Shaping a minibinder against a GrpB family protein

The target is a GrpB family protein. Its binding site is mostly helical, with strands and loops contributing, and mixes hydrophobic side chains with charged ones.

Target sequence: MKFLSPDKYQQHCNARFDYYLIQVGRLLPTARVEHVGSSSIPGTISKGDLDILVGVEAHELEASVRVLLTLGFQEKKNTLRTRELCMLESTSEDVAFQVVAIGSEFECFLGFRDRLRAFPDLVIQYNELKKSCEGLSHDEYREKKSTFIEHVLTQALIG

Starting minibinder, 64 residues: MFSRLFRKILYAIIKGAGPLLPPSEVRIARELIRRDPDVRREYRRLKKAYRLLRRAVAGLEEAD

Predicted complex (target, then binder):
Amino acid sequence: MKFLSPDKYQQHCNARFDYYLIQVGRLLPTARVEHVGSSSIPGTISKGDLDILVGVEAHELEASVRVLLTLGFQEKKNTLRTRELCMLESTSEDVAFQVVAIGSEFECFLGFRDRLRAFPDLVIQYNELKKSCEGLSHDEYREKKSTFIEHVLTQALIG
Amino acid sequence: MFSRLFRKILYAIIKGAGPLLPPSEVRIARELIRRDPDVRREYRRLKKAYRLLRRAVAGLEEAD
């Protein structure tokens, strides 16, 4: 795993988010479109990928996914897929859509982002976790990431 | 209104981590869940929230 400092990737991700905000807004005018993931959190190191949450009503999720495929995206294989969550990936750049049902537990992308935006110590902890995983396997990184995510979300729930 | 410490005890019981706590604290908490409707409501709330949190973690972990 190799991570970039924020000054190397976040400005580019912000510009690409603005582009997709417009494209998705044209195709899905009632969808909630939000910048999420590491590129949306100031000070965070990252591989440089862009994550975009697309929030829709649960009954509209399947139709919305089909519409978003027309932007050069495909369903991401071997990921959690439910009637309330579908992950799409671009075929041409490091951009992903997290298509979620409004009101579902998968709005957690927003909760995670908002906590890291509000608590700089969590960003420091997240960056140190990522640095400790440089040279480790993808599976080892995912395990440590999962533990950190649970920690952050549990704090929001219990305090 | 419940303390953070008491919520953490309830949450540990929900996660199956009760054996990591002093047995007397677990026993007292389980008795309160049985006898006190306000404690029982908070326990049910945390149990539902934990189930949803586990699904949220799975989603976030896969988004990279």

The binder's third helix lies against target residues including C108, F109, I149 and L153. Its first helix meets the target around T154 and I158, and its tail reaches target K145. Every structure here, and every rise, fall or standstill in binding, is computed rather than measured. Each step makes substitutions in the current lead, the best binder so far.

Is the E61S variant a gain, a loss or neutral for predicted binding?

Result: A gain, and it becomes the current lead. Near the end of the third helix, glutamate rested against target R142 and S146. Serine stays against S146, hydrogen bonds to it, and adds a backbone hydrogen bond with target K145. A short polar side chain seems to suit this close approach.

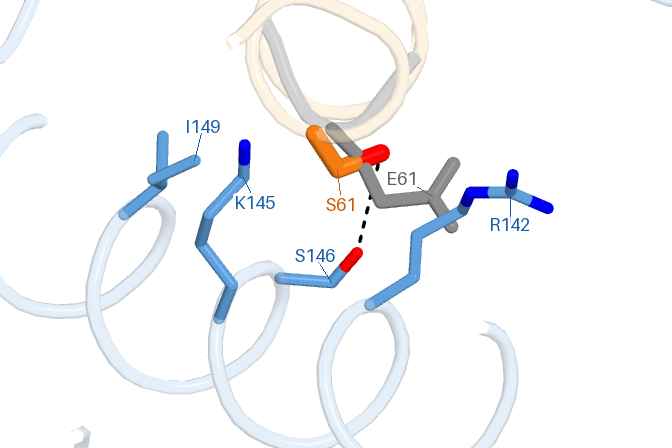
E61S beside target R142, K145 and S146, with the old side chain gray, the new one orange and target residues blue. Here and below, any dashes link polar atoms that lie close in one sampled model; the text follows the consensus of the predictions, so the two can differ.

Up, down or flat: expected binding after R7L, Y11D, A49F and A56L?

Result: Far down. The variant cannot be placed reliably, so its contacts are unknown. It removes the tyrosine that met target T154 and I158 and enlarges alanines facing target L157 and C108. Lost packing or crowding could be responsible, but no substitution can be singled out.

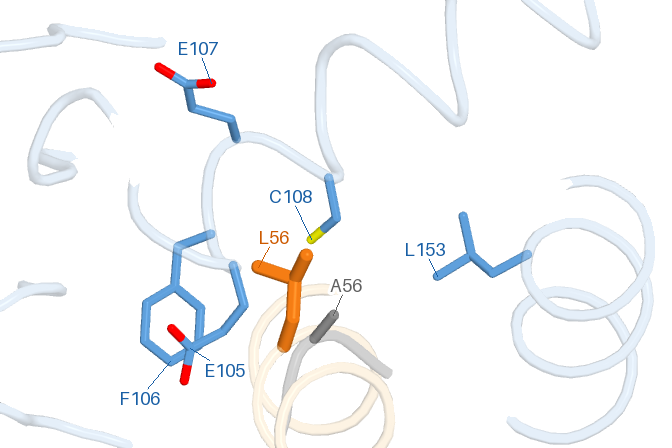
A56L, laid onto the earlier design's pose, near target E105, C108 and L153.

Would you say V57P weakens or strengthens the binder's predicted grip?

Result: It weakens it greatly. Valine sat against target S146, I149 and E150, and with proline no dependable arrangement emerges. Proline lacks the backbone hydrogen that helical bonding needs, so it probably distorts the third helix.

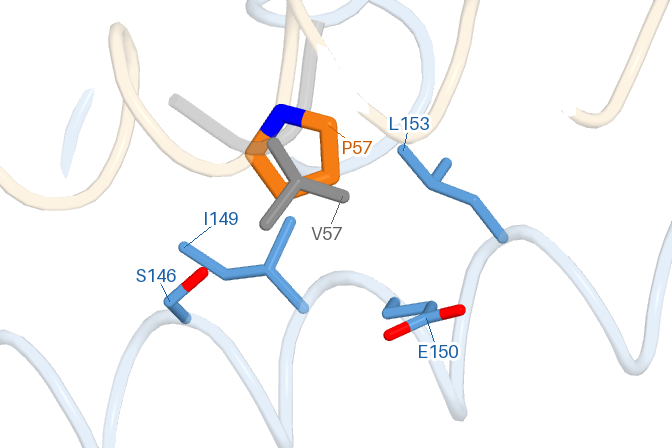
V57P with target S146, I149 and E150.

Relative to the current lead, is L53F modelled as a tighter or a looser binder?

Result: Much looser. This third-helix leucine touched target E150, L153 and T154. Phenylalanine keeps E150 and L153 but loses T154, while binder R7 settles against target I158. Such modest changes hardly explain the drop, though the rigid ring may fit poorly.

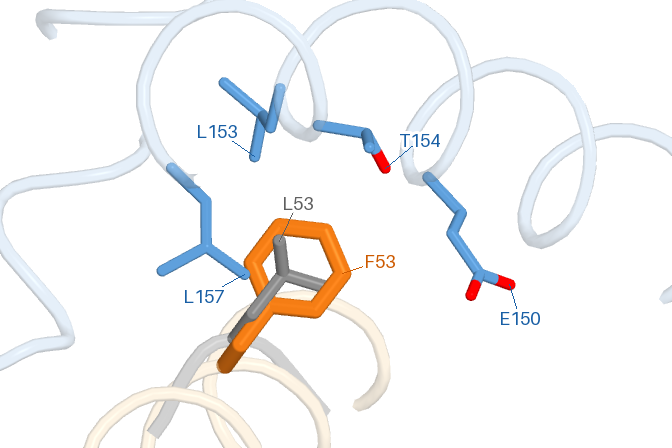
L53F with target E150, L153 and T154.

How would you label L60P for computed binding: gain, loss or neutral?

Result: A large loss. Leucine, late in the third helix, nestled among target C108, F109, F112 and I149. The variant has no trustworthy placement. Proline plausibly both empties this hydrophobic patch and disturbs the helix.

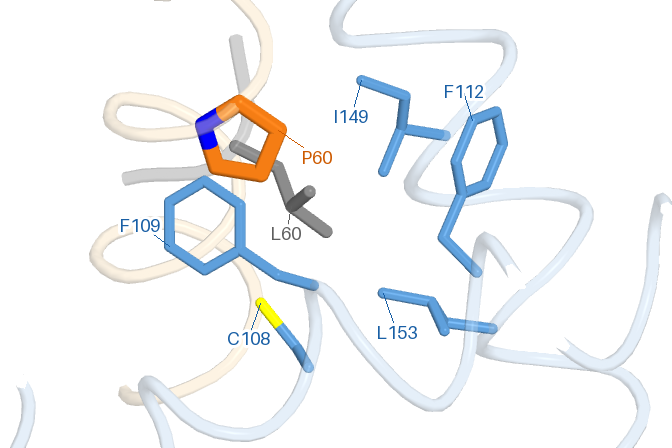
L60P with target C108, F109, F112 and I149.

Does predicted binding go up, go down or stay flat after G59V?

Result: Up, and V59 joins S61 in the current lead. Glycine only grazed the target from the third helix, whereas valine presses against target L85, M87, F106, C108 and F109, probably filling vacant hydrophobic space. Binder E62 also gains a backbone hydrogen bond with target K76, although binder S61 loses its packing against target S146.

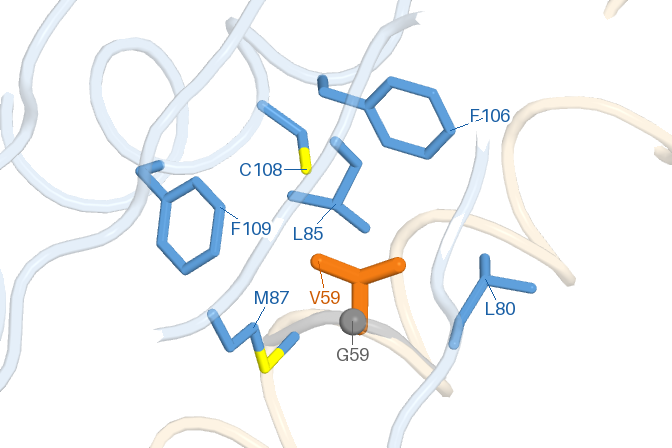
G59V among target L85, M87, F106 and F109.

Can you tell me whether L46Q weakens or strengthens the modelled grip?

Result: It weakens it sharply. Leucine in the third helix leaned on target L157, and glutamine finds no lasting partner. The likely lesson is that a polar amide cannot replace this hydrophobic pairing.

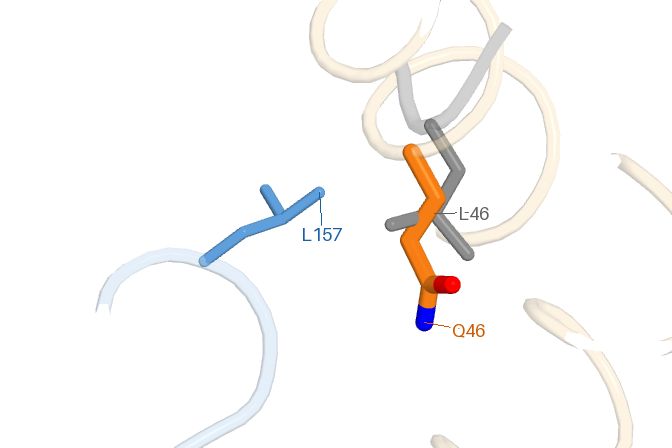
L46Q beside target L157.

Should we expect tighter or looser binding than the current lead from R4M, Y11N, R55H and A63N?

Result: Looser. In the first helix, M4 lets go of target G159, and N11 of target T154, L157 and I158. Binder H55 trades a salt bridge with target E105 for a hydrogen bond, and N63 in the tail moves from target F109 to D51 and K145. Binder R51 gains a salt bridge to E105, but binder L46 and A49 leave L157. A weaker hold on the target's last helix may outweigh the gains, though the causes are entangled.

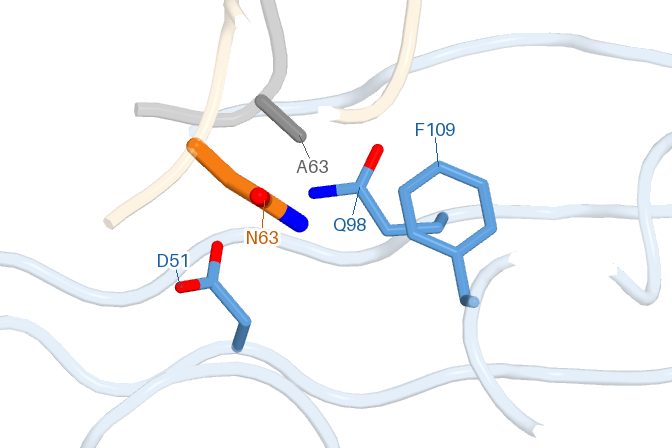
A63N with target D51, Q98 and F109.

Gain, loss or neutral: which label fits predicted binding with K15R, R45W, A49I and A56L?

Result: Loss. On the third helix, I49 adds contact with target I158 and L56 with target E105, while W45 finds no stable partner. On the first, R15 lacks lysine's salt bridge to target E150, and Y11 loses its hydrogen bond to target T154. The added bulk may shift the helices away from these polar partners.

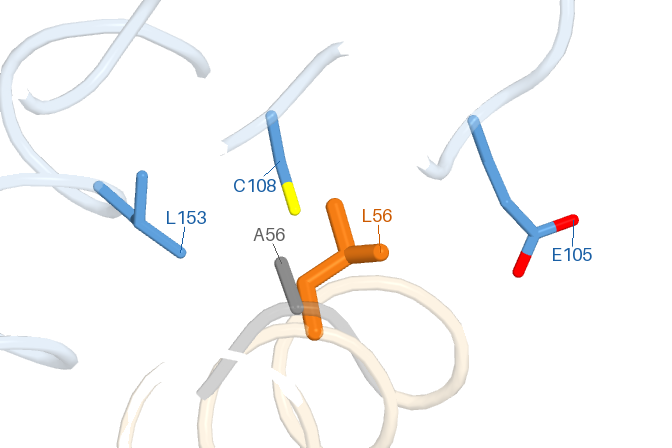
A56L with target E105, C108 and L153.

Up, down or flat: computed binding after K8Y, R45Y, L53I and E62R?

Result: Up, and all four enter the current lead. Binder Y45 now rests on target L157, and I53 keeps target L153 while exchanging T154 for L157. Binder Y8 only brushes target I158, where lysine had packed. At the end of the third helix, R62 hydrogen bonds to the backbone of target N78 instead of L80 and lies against N78, T79 and R142, despite sharing the charge of R142. Better coverage of L157 may help, but the credit belongs to the group.

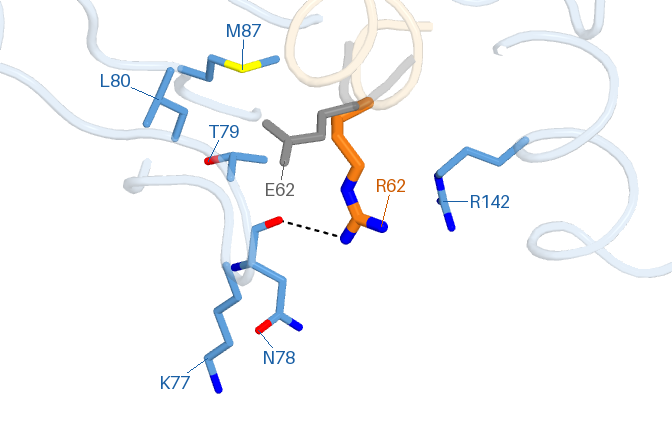
E62R with target N78, T79, L80 and R142.

Do R7K, D36S, A63S and D64A together weaken or strengthen the expected grip?

Result: Neither, it is essentially unchanged, and the current lead stays. Binder K7 still touches target I158 but lacks arginine's hydrogen bonds, and loop position 36 has no steady partner either way. In the tail, S63 leaves target F109. Binder A64 gives up a salt bridge to target K145 but also removes a negative charge near target D49 and D51, so these effects may cancel.

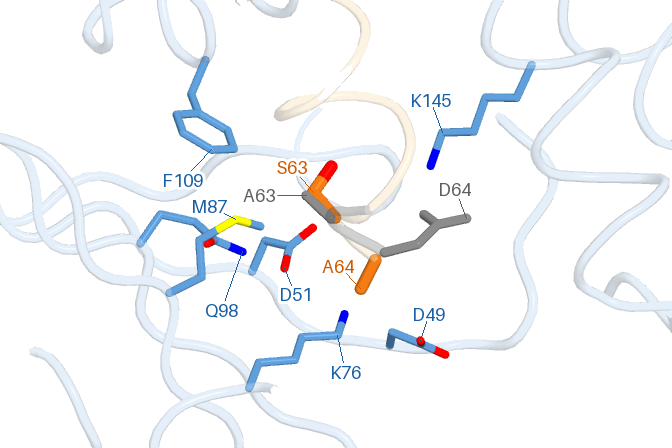
D64A and A63S with target D49, D51, F109 and K145.

Against the current lead, is Y11A predicted to bind more tightly or more loosely?

Result: More loosely. This first-helix tyrosine hydrogen bonded to target T154 and lay across T154, L157 and I158. Alanine reaches only I158, and the salt bridge from binder K15 to target E150 also goes. Both ring and hydroxyl may contribute.

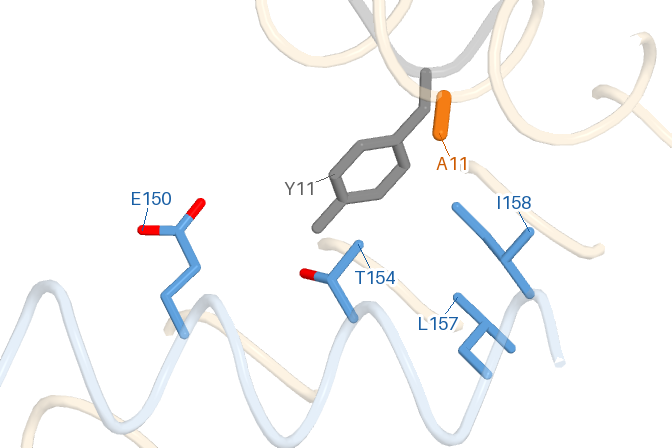
Y11A with target T154, L157 and I158.

Would you label R7Y, V59I, L60R and A63V a gain, a loss or neutral for modelled binding?

Result: A large loss, with no reliable bound structure to inspect. Binder R60 is a natural suspect, since it puts a charge where leucine met target C108, F109, F112 and I149. Yet the other substitutions also alter contacting residues, so the blame remains uncertain.

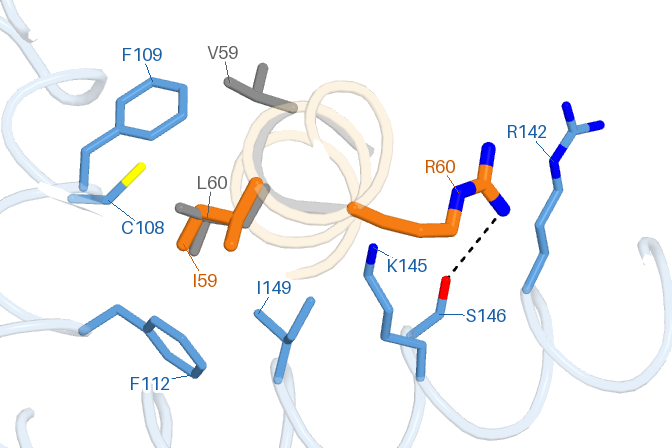
V59I and L60R with target C108, F109, F112 and I149.

Is predicted binding up, down or flat after R7K alone?

Result: Flat, so the current lead keeps R7. Arginine reached from the first helix to hydrogen bond with the backbone of target L157 and I158. Lysine retains only the packing against I158, which suggests those bonds add little.

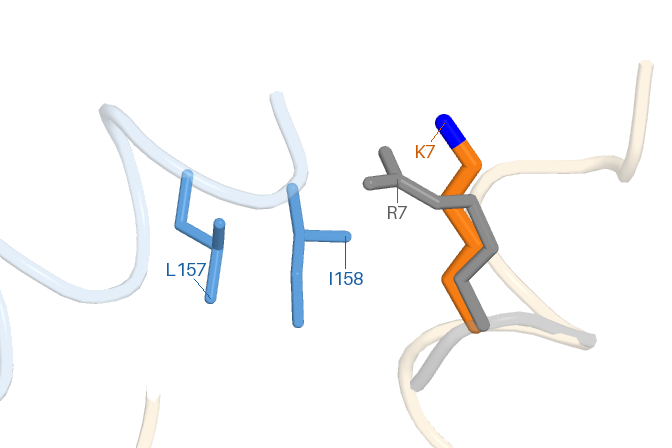
R7K beside target L157 and I158.

Could you advise whether R4Y, Y8F, Y11S and D64P weaken or strengthen the computed grip?

Result: They weaken it. Binder Y4 and F8 both meet target I158, but the hydrogen bond to target G159 goes, and S11 merely skims target T154 and I158. In the tail, P64 touches target D49 and forfeits the salt bridge to target K145. The decline agrees with Y11A, though this step does not isolate the tyrosine.

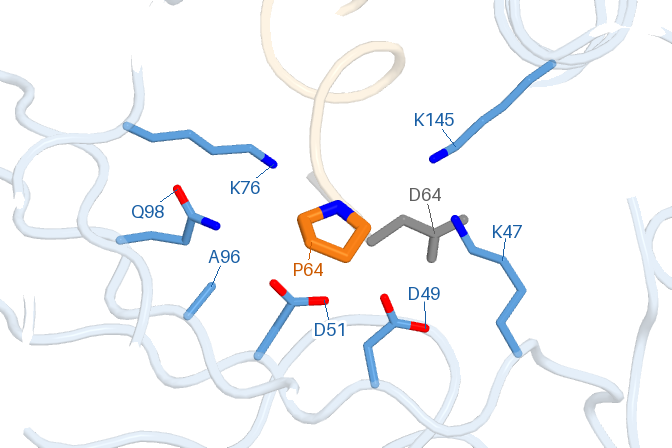
D64P with target D49, D51 and K145.

Relative to the current lead, do R4N, I53L, V59A and L60F give a tighter or a looser predicted binder?

Result: Far looser. Binder V59 touched target L80, L85, F106 and F109, while alanine reaches only F106. Binder F60 keeps leucine's hydrophobic neighbors, L53 returns to its starting contacts, and N4 loses the hydrogen bond to target G159. A gap at position 59 beside extra bulk at 60 is a plausible cause, without being a proven one.

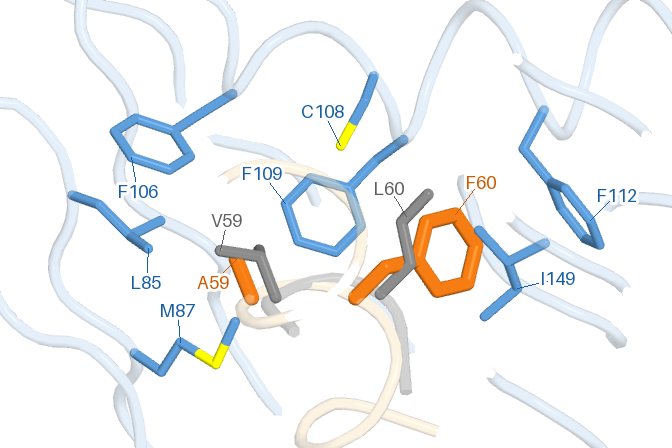
L60F and V59A with target L85, F106, F109 and F112.

Is Y11G a gain, a loss or neutral for expected binding?

Result: A loss. Glycine keeps none of tyrosine's contacts with target T154, L157 and I158, and binder K15 again loses target E150. Binder Y50 picks up T154 and L157, apparently without making up the difference. Glycine may also loosen the first helix.

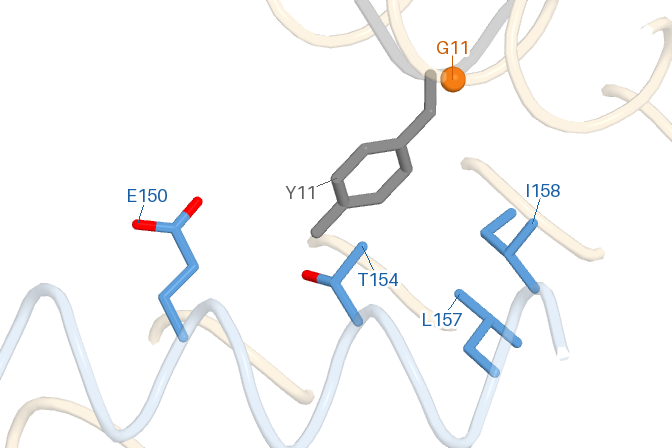
Y11G with target E150, T154, L157 and I158.

The best design overall is the lead from the tenth step, carrying K8Y, R45Y, L53I, G59V, E61S and E62R. It is predicted to bind far better than the start, and its interface is modelled with confidence.

Final sequence: MFSRLFRYILYAIIKGAGPLLPPSEVRIARELIRRDPDVRREYRYLKKAYRLIRRAVAVLSRAD

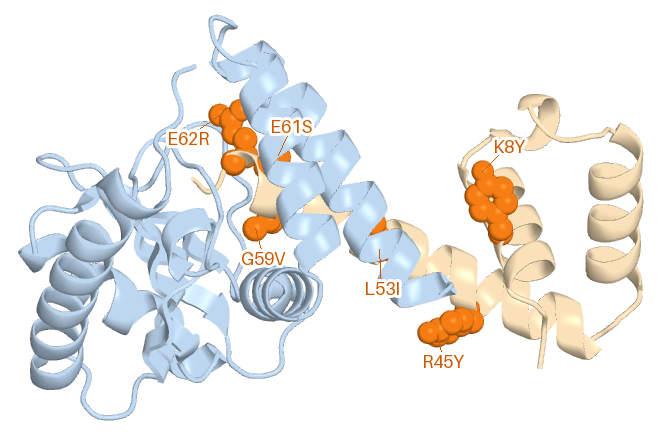
The whole final complex, with the target pale blue, the binder pale orange and side chains that differ from the start as orange spheres.

What, then, does this target want? The predictions favor an unbroken third helix bearing medium-sized aliphatic side chains: binder V59 and L60 against the hydrophobic patch around target F109, V57 against target I149, and leucine or isoleucine at binder position 53 against target L153. Around target T154, L157 and I158, they favor binder L46 and Y11. Beside target S146, they favor a small hydrogen-bonding serine at binder position 61. Binder Y8, Y45, I53 and R62 are supported only as a set, while position 7 accepts arginine or lysine and the tail tolerates some change.

The predictions disfavor proline at binder positions 57 and 60, phenylalanine at 53, polar glutamine at 46 and small replacements for Y11. Enlarging binder A49 and A56, shrinking V59, or putting a charge or ring at 60 also looks unfavorable, though that evidence comes only from combined substitutions.